# Minibinder swaps against nicotinamide-nucleotide amidase

The target is nicotinamide-nucleotide amidase from Pseudomonadota.

Target sequence: MREEQLRQLSTAVGHKLKDRGAWVTCAESCTGGWVAKALTDIAGSSAYFDRGFVTYSNAAKHDLLGVKESTLAEHGAVSDAVVREMALGALRAANADFAVSISGVAGPDGGTTEKPVGTVWFAFAKRDGKVSATKQLFYGDRDEVRLQAAVFALQTLLDDFL

Starting binder: GEELLREAEEFMRKYSQLIPASPGSPLFRAYMRAQQVLFAGDDPEIAERLFEIFKRLVELMEAGVEEDSEEFQELYREFQELYEEWKRRRRERQ

The predicted pose of the binder on its target:
């Protein structure tokens, strides 16, 4: 049921991207590739999706997407500043029109009072260099948090950018 | 400000089991958008109004009102209009 609804959401995103002749990429941490999977579950998605990035460690964020080590040290990986740099880095690396980045605490461990389990930051970047970031607090087990994050990423891209 | 954030997080934690994790759910979409505006912190008045409407949507669900009912949908449309107003104000600030 939820997989079918996610597939429908991904189909809608793909239609909008095709209509615009646009390319999307993604930079995932806690979602582990789930956004890329959802996009590529759609037949013909190679027309608007070339690559995504799974940057599960701070080193990967730096090495693949150019996230500054100082930004990671000052703000932590799950932060406004880091997801903005992730999205801009992915946009450039993929030469895409849109990028979404995701970094969060999926659990069951790793939460703090300031960033409890379920805290997920997102950023959305456009080819013109504009970027916005937002936070969500999702409840549920590790997979439920990750699913909600993947849904949020695609739904927001569809609703607010496409 | 900070008081609205704390109250909102307390409410969301308390009622999280009533919010379906589903792309097709108006309540889940309201949950995402209320948080988006709340955590952006750039329009406290809209954030408070959106979160008040979100709470009313949760109360309807708790009372057994279906998401596709006219009562739920009317309130959800009010929510959506405020969300679109928030987006419009943000664009004007750029």
């Amino acid at each position: 049921m939820r997989e079918e609804q996610l597939r429908q959401l991904s189909t809608a995103v793909g239609h909008k991207l095709k209509d615009r002749g646009a390319w999307v990429t993604c930079a995932e941490s806690c979602t582990g590739g789930w956004v890329a999977k959802a996009l590529t579950d759609i037949a013909g998605s190679s027309a608007y999706f070339d690559r995504g990035f799974v940057t599960y460690s701070n080193a990967a964020k730096h090495d693949l997407l150019g996230v500054k080590e100082s930004t990671l040290a000052e703000h932590g990986a799950v932060s406004d500043a880091v997801v903005r740099e992730m999205a801009l880095g992915a946009l450039r690396a993929a030469n895409a029109d849109f990028a979404v980045s995701i970094s969060g605490v999926a659990g069951p461990d790793g939460g703090t009072t300031e960033k409890p389990v379920g805290t997920v930051w997102f950023a959305f970047a456009k080819r013109d260099g504009k970027v916005s970031a937002t936070k969500q607090l999702f409840y549920g087990d590790r997979d439920e948090v990750r699913l909600q994050a993947a849904v949020f990423a695609l739904q927001t891209l569809l609703d607010d950018f496409l | 400000g900070e008081e609205l954030l704390r109250e909102a997080e307390e409410f969301m934690r308390k009622y999280s089991q009533l919010i379906p994790a589903s792309p097709g759910s108006p309540l889940f979409r309201a949950y995402m958008r209320a948080q988006q505006v709340l955590f952006a912190g750039d329009d406290p008045e809209i954030a408070e109004r959106l979160f008040e409407i979100f709470k009313r949507l949760v109360e309807l669900m708790e009372a057994g009102v279906e998401e596709d009912s006219e009562e739920f949908q009317e309130l959800y449309r009010e929510f959506q209009e405020l969300y679109e107003e928030w987006k419009r104000r943000r664009r004007e600030r750029q």

All structures and binding effects described here are predicted by computation, and none has been measured.

1. The first mutant makes two swaps in the binder, M12A in helix 1 and R33K in helix 2. M12 rests against target Y139, while R33 hydrogen-bonds to target T156 and forms a salt bridge with target D159. In this mutant, predicted binding is far weaker than in the starting design, which remains the incumbent, or best design so far. A12 hardly reaches Y139, and K33 keeps the salt bridge but loses T156. Either shorter side chain could be responsible.

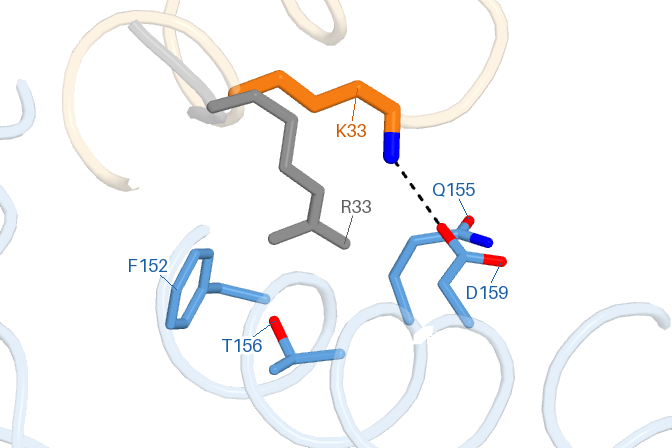
R33K near target F152, Q155, T156 and D159, with the old side chain gray, the new one orange and target residues blue. Here and below, any dashes link polar atoms that lie close in one sampled model; the description keeps to bonds found in a majority of the models.

2. Y31F and F39Y both lie in helix 2. Y31 hydrogen-bonds to the backbone of target L137, and F39 lies against target K135 and Q136. Carrying both swaps, the modelled complex appears more stable, and the mutant becomes the incumbent. F31 trades the hydrogen bond for packing against target Y139, and Y39 stays on K135. Binder Q36 and K87 also gain hydrogen bonds to target D160 and the D159 backbone, respectively. The hydroxyl at position 31 seems dispensable, though neither swap can be credited alone.

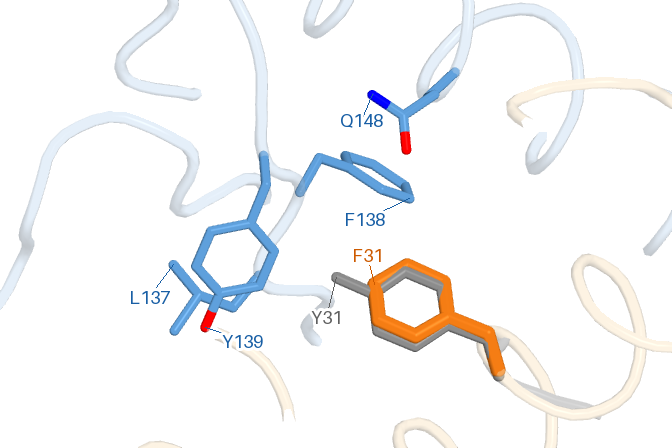
Y31F beside target L137, F138, Y139 and Q148.

3. F28Y alters a helix 2 ring that sits on target Q148 and V151, and Y83E replaces a helix 4 residue that hydrogen-bonds to target D160. Built from the incumbent, this mutant is predicted to be much the weaker binder and is dropped. Y28 hydrogen-bonds to Q148 in place of the earlier packing, and E83 makes no lasting contact. Burying a hydroxyl may be costly, as may bringing a negative charge near D160.

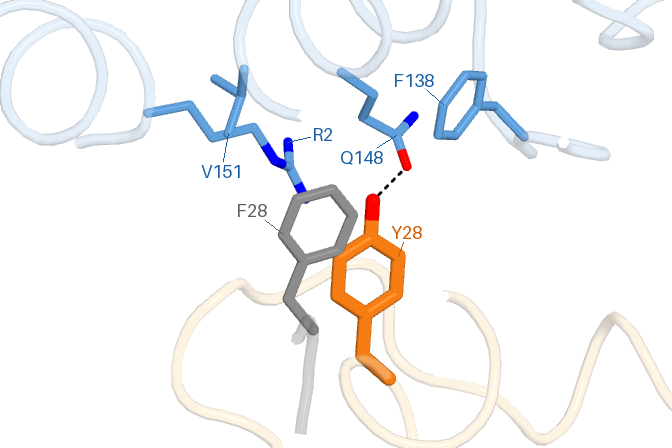
F28Y among target R2, F138, Q148 and V151.

4. P20R replaces a helix 1 proline that has no consistent contact with the target. If this swap is made, the binder is expected to bind better, so R20 joins the incumbent. The arginine lies along target Y139, G140 and E144 and forms a salt bridge with E144. Its length and positive charge probably let it use an acidic patch beyond proline's reach.

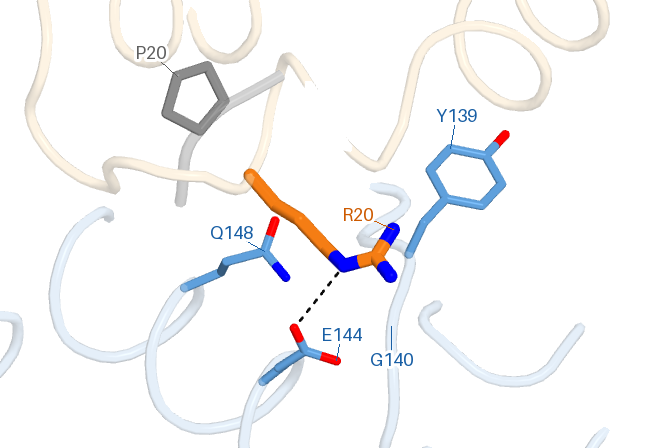
P20R with target Y139, G140, E144 and Q148.

5. R20P removes that arginine from target Y139, G140 and E144. Alongside it, Q35K replaces a helix 2 glutamine that hydrogen-bonds to target Q136 and the L137 backbone. Upon these swaps, the complex is predicted to form far less readily, and the incumbent stands. The mutant cannot be placed reliably on the target, so its contacts are unknown. Undoing P20R probably hurts, and lysine, unlike glutamine, cannot accept a hydrogen bond through its side chain.

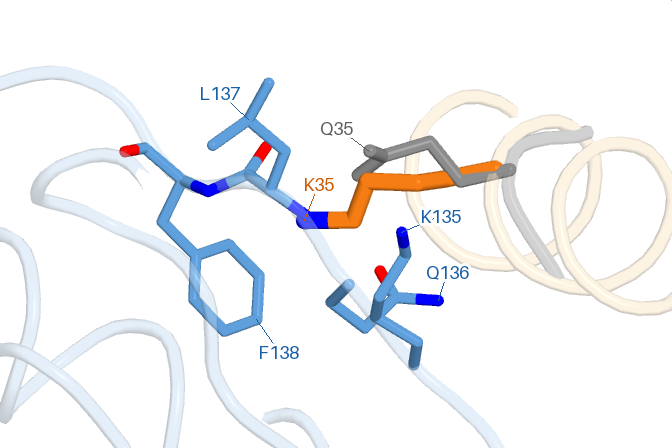
Q35K laid onto the earlier design's pose, near target K135, Q136, L137 and F138.

6. E9D shortens a helix 1 residue that touches target L137 and makes a backbone hydrogen bond to target Y139. M32H replaces a helix 2 methionine whose side chain meets target F152 and Q155 and whose backbone bonds to target Q136. Relative to the incumbent, the mutant is predicted to bind far worse and is discarded. D9 bonds to Y139 but leaves L137. H32 adds contacts with target Q136 and F138 but leaves Q155, while binder F28 and F31 both lose F138. Histidine may disturb this aromatic cluster, although the pair does not separate the two effects.

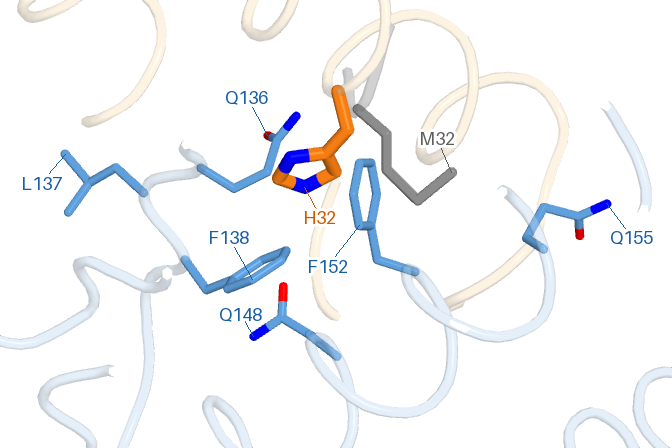
M32H amid target Q136, L137, F138, Q148, F152 and Q155.

7. Q35L removes the amide that bonds to target Q136 and L137, and K87H replaces the helix 4 lysine that forms a salt bridge with target D160. In this mutant, the computed association is far weaker than in the incumbent, and neither swap is kept. No trustworthy binding arrangement emerges. Leucine's side chain cannot hydrogen-bond and histidine is mostly uncharged, so either swap may remove a polar anchor.

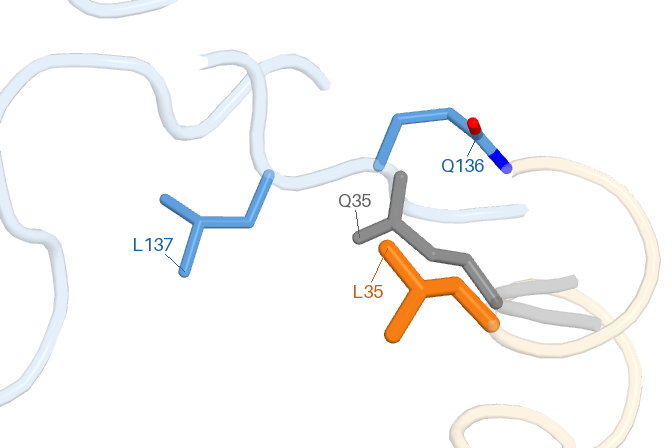
Q35L superimposed on the earlier design's pose, beside target Q136 and L137.

8. P23L sits in the loop between binder helices 1 and 2, where proline only grazes target Q5, L147 and V151. Carrying it, the modelled complex appears about as stable as the incumbent, which keeps P23. Leucine reaches target R2, L147, Q148 and V151, but binder F28 loses target F138. The gain and the loss may offset each other.

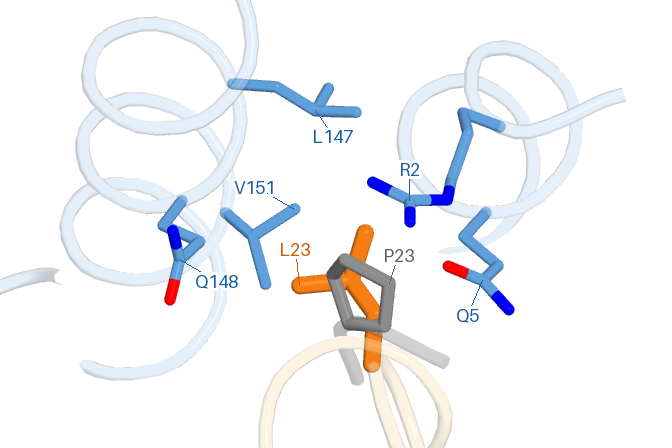
P23L facing target R2, Q5, L147, Q148 and V151.

9. S16Y enlarges a helix 1 residue touching target Y139, and R33I removes the arginine that engages target T156 and D159. Built from the incumbent, this mutant is by far the weaker predicted binder and is set aside. Y16 still touches Y139, but binder R20 no longer does, and I33 finds no regular partner. The lost salt bridge is a plausible cause, as is crowding by the tyrosine.

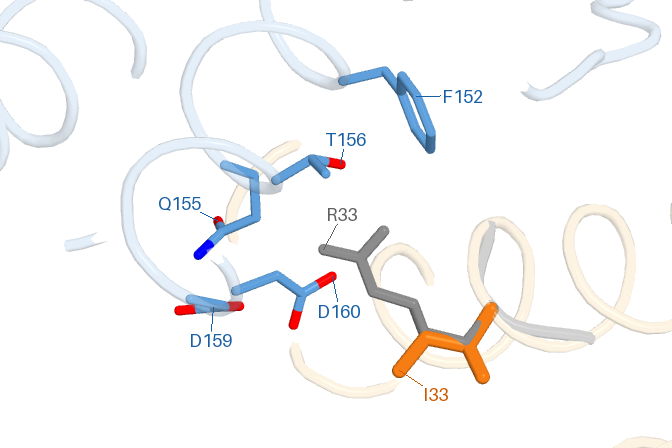
R33I near target F152, Q155, T156, D159 and D160.

10. F11Y changes a helix 1 residue with no persistent target contact, and P23A replaces the proline that skims target Q5, L147 and V151. If both swaps are made, the binder is expected to bind worse, so the incumbent stays. Y11 likewise has no regular partner, while A23 touches target R2 and bonds through its backbone to Q5. These contacts do not explain the decline.

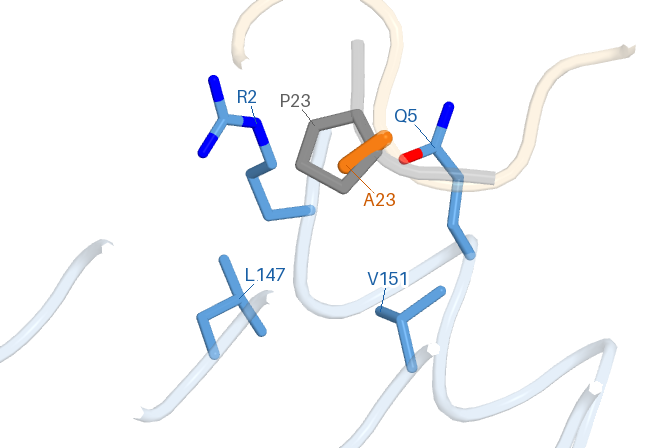
P23A with target R2, Q5, L147 and V151.

11. F31I and M32N change neighbors in helix 2. F31 leans on target F138, and M32 on target F152 and Q155. Upon these swaps, the complex is computed to form much less readily, and both are dropped. I31 loses its hold on the target. N32 adds a hydrogen bond to target Q136 and keeps F152 but not Q155, and binder F28 also loses F138. The added polar contact probably cannot repay the lost hydrophobic packing.

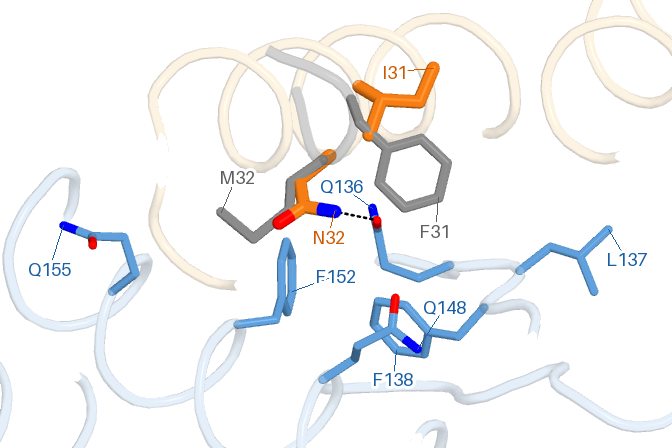
M32N and F31I against target Q136, L137, F138, Q148, F152 and Q155.

12. E9V replaces the glutamate at target L137 and Y139, and F28P removes the ring resting on target F138, Q148 and V151. Relative to the incumbent, the mutant is predicted to bind much worse and is not kept. V9 only brushes the former partners, P28 makes no sustained contact, and binder R20 loses its packing against target G140 and E144. Besides leaving a gap, proline may distort helix 2, though the valine could share the blame.

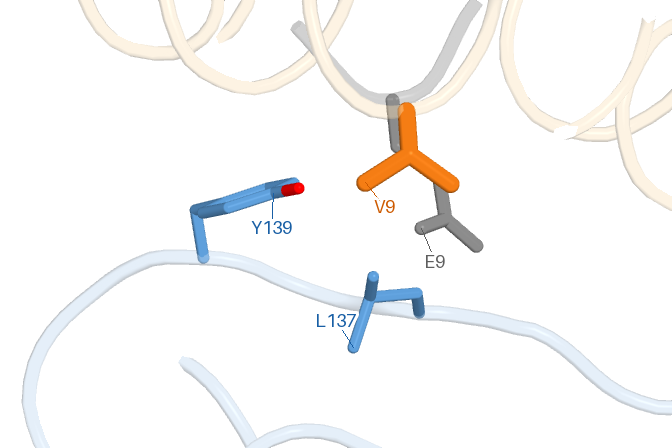
E9V beside target L137 and Y139.

13. M32H now comes alone, replacing the methionine against target F152 and Q155. In this mutant, predicted binding is far weaker than in the incumbent, which retains M32. H32 again gains contacts with target Q136 and F138 and gives up Q155, while binder F28 and F31 again lose F138. The swap is therefore unfavorable even without E9D, perhaps because a rigid, polar ring displaces neighbors that flexible methionine accommodates.

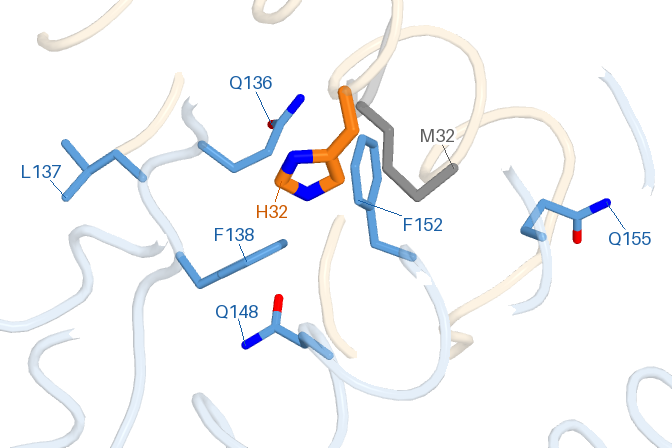
M32H with target Q136, L137, F138, Q148, F152 and Q155.

14. G24F adds a side chain to the loop, where glycine scarcely meets target Q5 and V151. Q36M replaces a helix 2 glutamine in only faint contact with target T134, K135, Q136 and D160. Carrying both, the modelled complex appears more stable, and this mutant becomes the incumbent. F24 settles against target R2, Q5, L6 and V151, and M36 against target F152. Some packing is lost, including binder M12 on target Y139 and binder F28 on V151. Both swaps plausibly bury more nonpolar surface, but their shares of the gain are unknown.

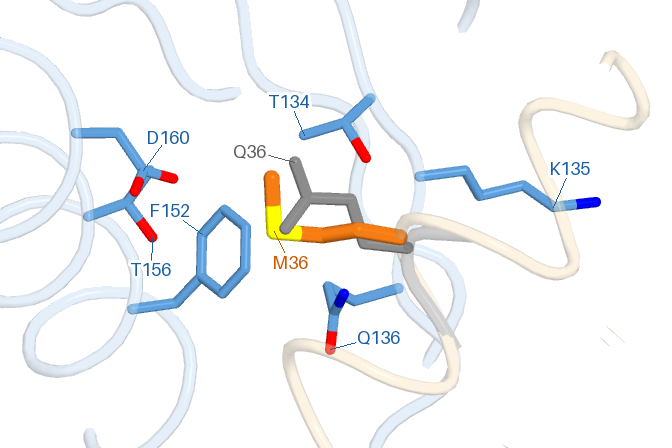
Q36M near target T134, K135, Q136, F152, T156 and D160.

15. F24L replaces the new ring lying on target R2, Q5, L6 and V151. Built from the incumbent, this mutant is predicted to be a far weaker binder, so F24 stays. L24 touches target L9 instead, and losses extend as far as the packing of binder K87 on target D160. Leucine seems unable to fill the place of the broad, flat ring, and the binder may shift as a result.

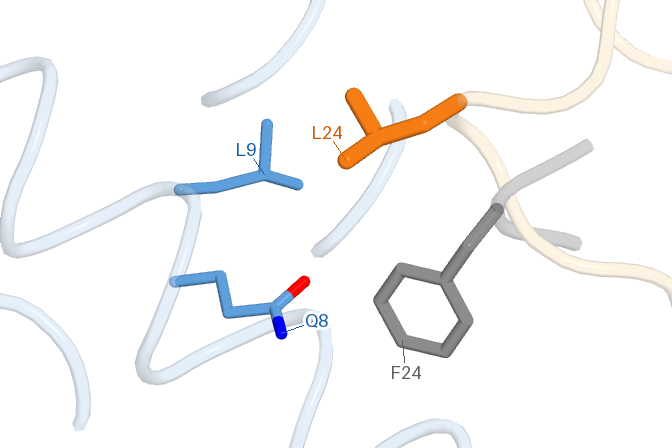
F24L near target Q8 and L9, with the old binder laid onto the new pose.

16. F28M replaces the ring that now contacts target F138 and Q148. If this swap is made, the binder is expected to bind worse, and the incumbent is unchanged. M28 keeps both partners, although binder M32 loses target Q155. The contacts say little about the cause, but a rigid aromatic ring may fit against F138 better than a flexible chain.

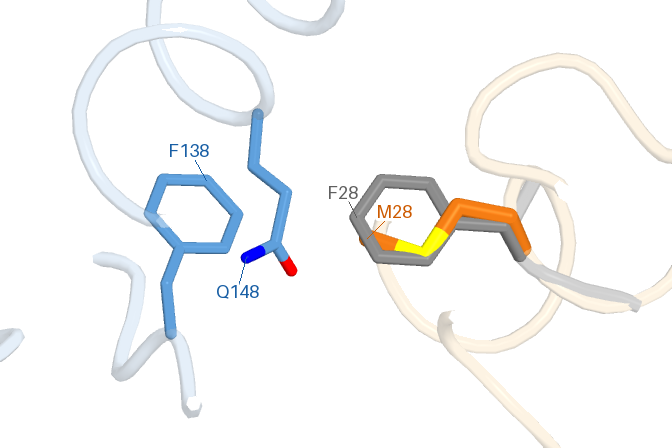
F28M beside target F138 and Q148.

17. M32H is made in the incumbent carrying F24 and M36, where M32 still rests on target F152 and Q155. Upon this swap, the complex is predicted to form less readily, and methionine is kept. H32 once more adds contacts with target Q136 and F138. Binder F31 loses target F138 and Y139, and binder R29 loses its salt bridge to target D159. The penalty is smaller here, but histidine again seems to gain contacts at its neighbors' expense.

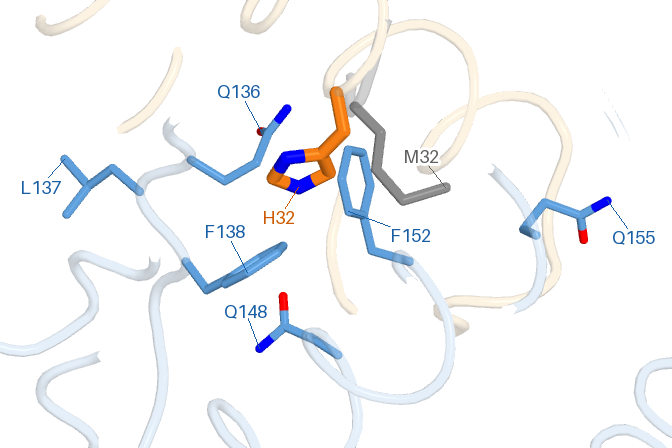
M32H surrounded by target Q136, L137, F138, Q148, F152 and Q155.

18. Q35E puts a charge on the residue that bonds to target Q136 and the L137 backbone. Y83Q removes the tyrosine that touches and hydrogen-bonds to target D160. Relative to the incumbent, this mutant is computed to bind far worse and is discarded. Its placement is too uncertain to assign contacts. Glutamate has glutamine's shape but lacks its hydrogen-bond donor, which may break the pairing with the target strand. Losing the tyrosine may also contribute.

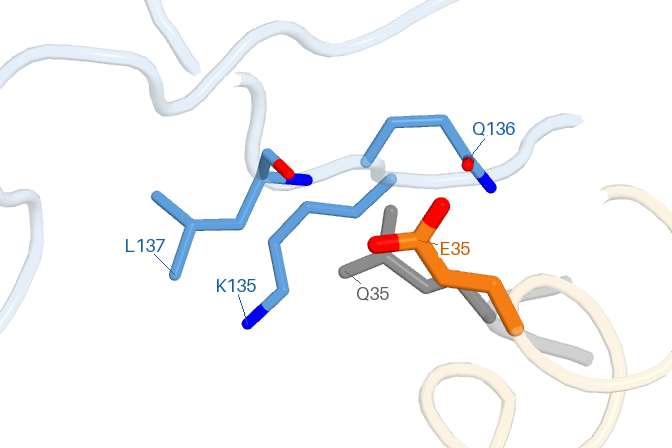
Q35E overlaid on the earlier design's pose, near target K135, Q136 and L137.

The best design overall is mutant 14, which carries P20R, G24F, Y31F, Q36M and F39Y. It is predicted to bind far better than the starting design, and its interface is modelled with confidence.

Final binder: GEELLREAEEFMRKYSQLIRASPFSPLFRAFMRAQMVLYAGDDPEIAERLFEIFKRLVELMEAGVEEDSEEFQELYREFQELYEEWKRRRRERQ

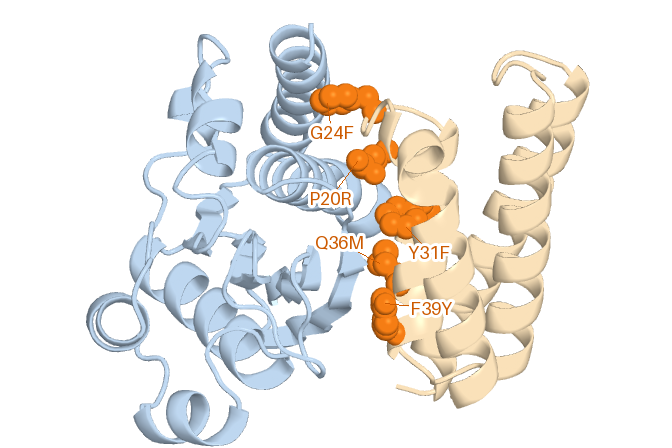
The whole final complex, with the target pale blue, the binder pale orange and side chains that differ from the start as orange spheres.

Against this target, the predictions favor a hydrophobic center on binder helix 2: phenylalanines at 28 and 31 around target F138, and methionines at 32 and 36 on target F152. In the binder loop, they favor phenylalanine at 24, spanning the target's first helix and V151. Along the target strand from K135 to L137, the best design places a tyrosine at 39 and a hydrogen-bonding glutamine at 35. Every mutant replacing Q35 fares far worse, though each also carries a second swap.

Around this center, the predictions favor positive charges facing the target's acids. The clearest case is binder R20 at target E144. The best design also retains R29 and R33 at target D159, and K87 with the hydrogen-bonding Y83 at target D160, although none of these is tested alone. Binder E9, R13 and S16 complete the contact with target Y139.

The predictions argue against histidine at binder position 32, leucine at 24 and methionine at 28. Less directly, they argue against asparagine at 32, isoleucine at 31, tyrosine or proline at 28, and shorter side chains at 9 and 33. Extra contacts alone, as with leucine at 23 or histidine at 32, do not ensure stronger predicted binding, so a swap is best judged together with what its neighbors lose.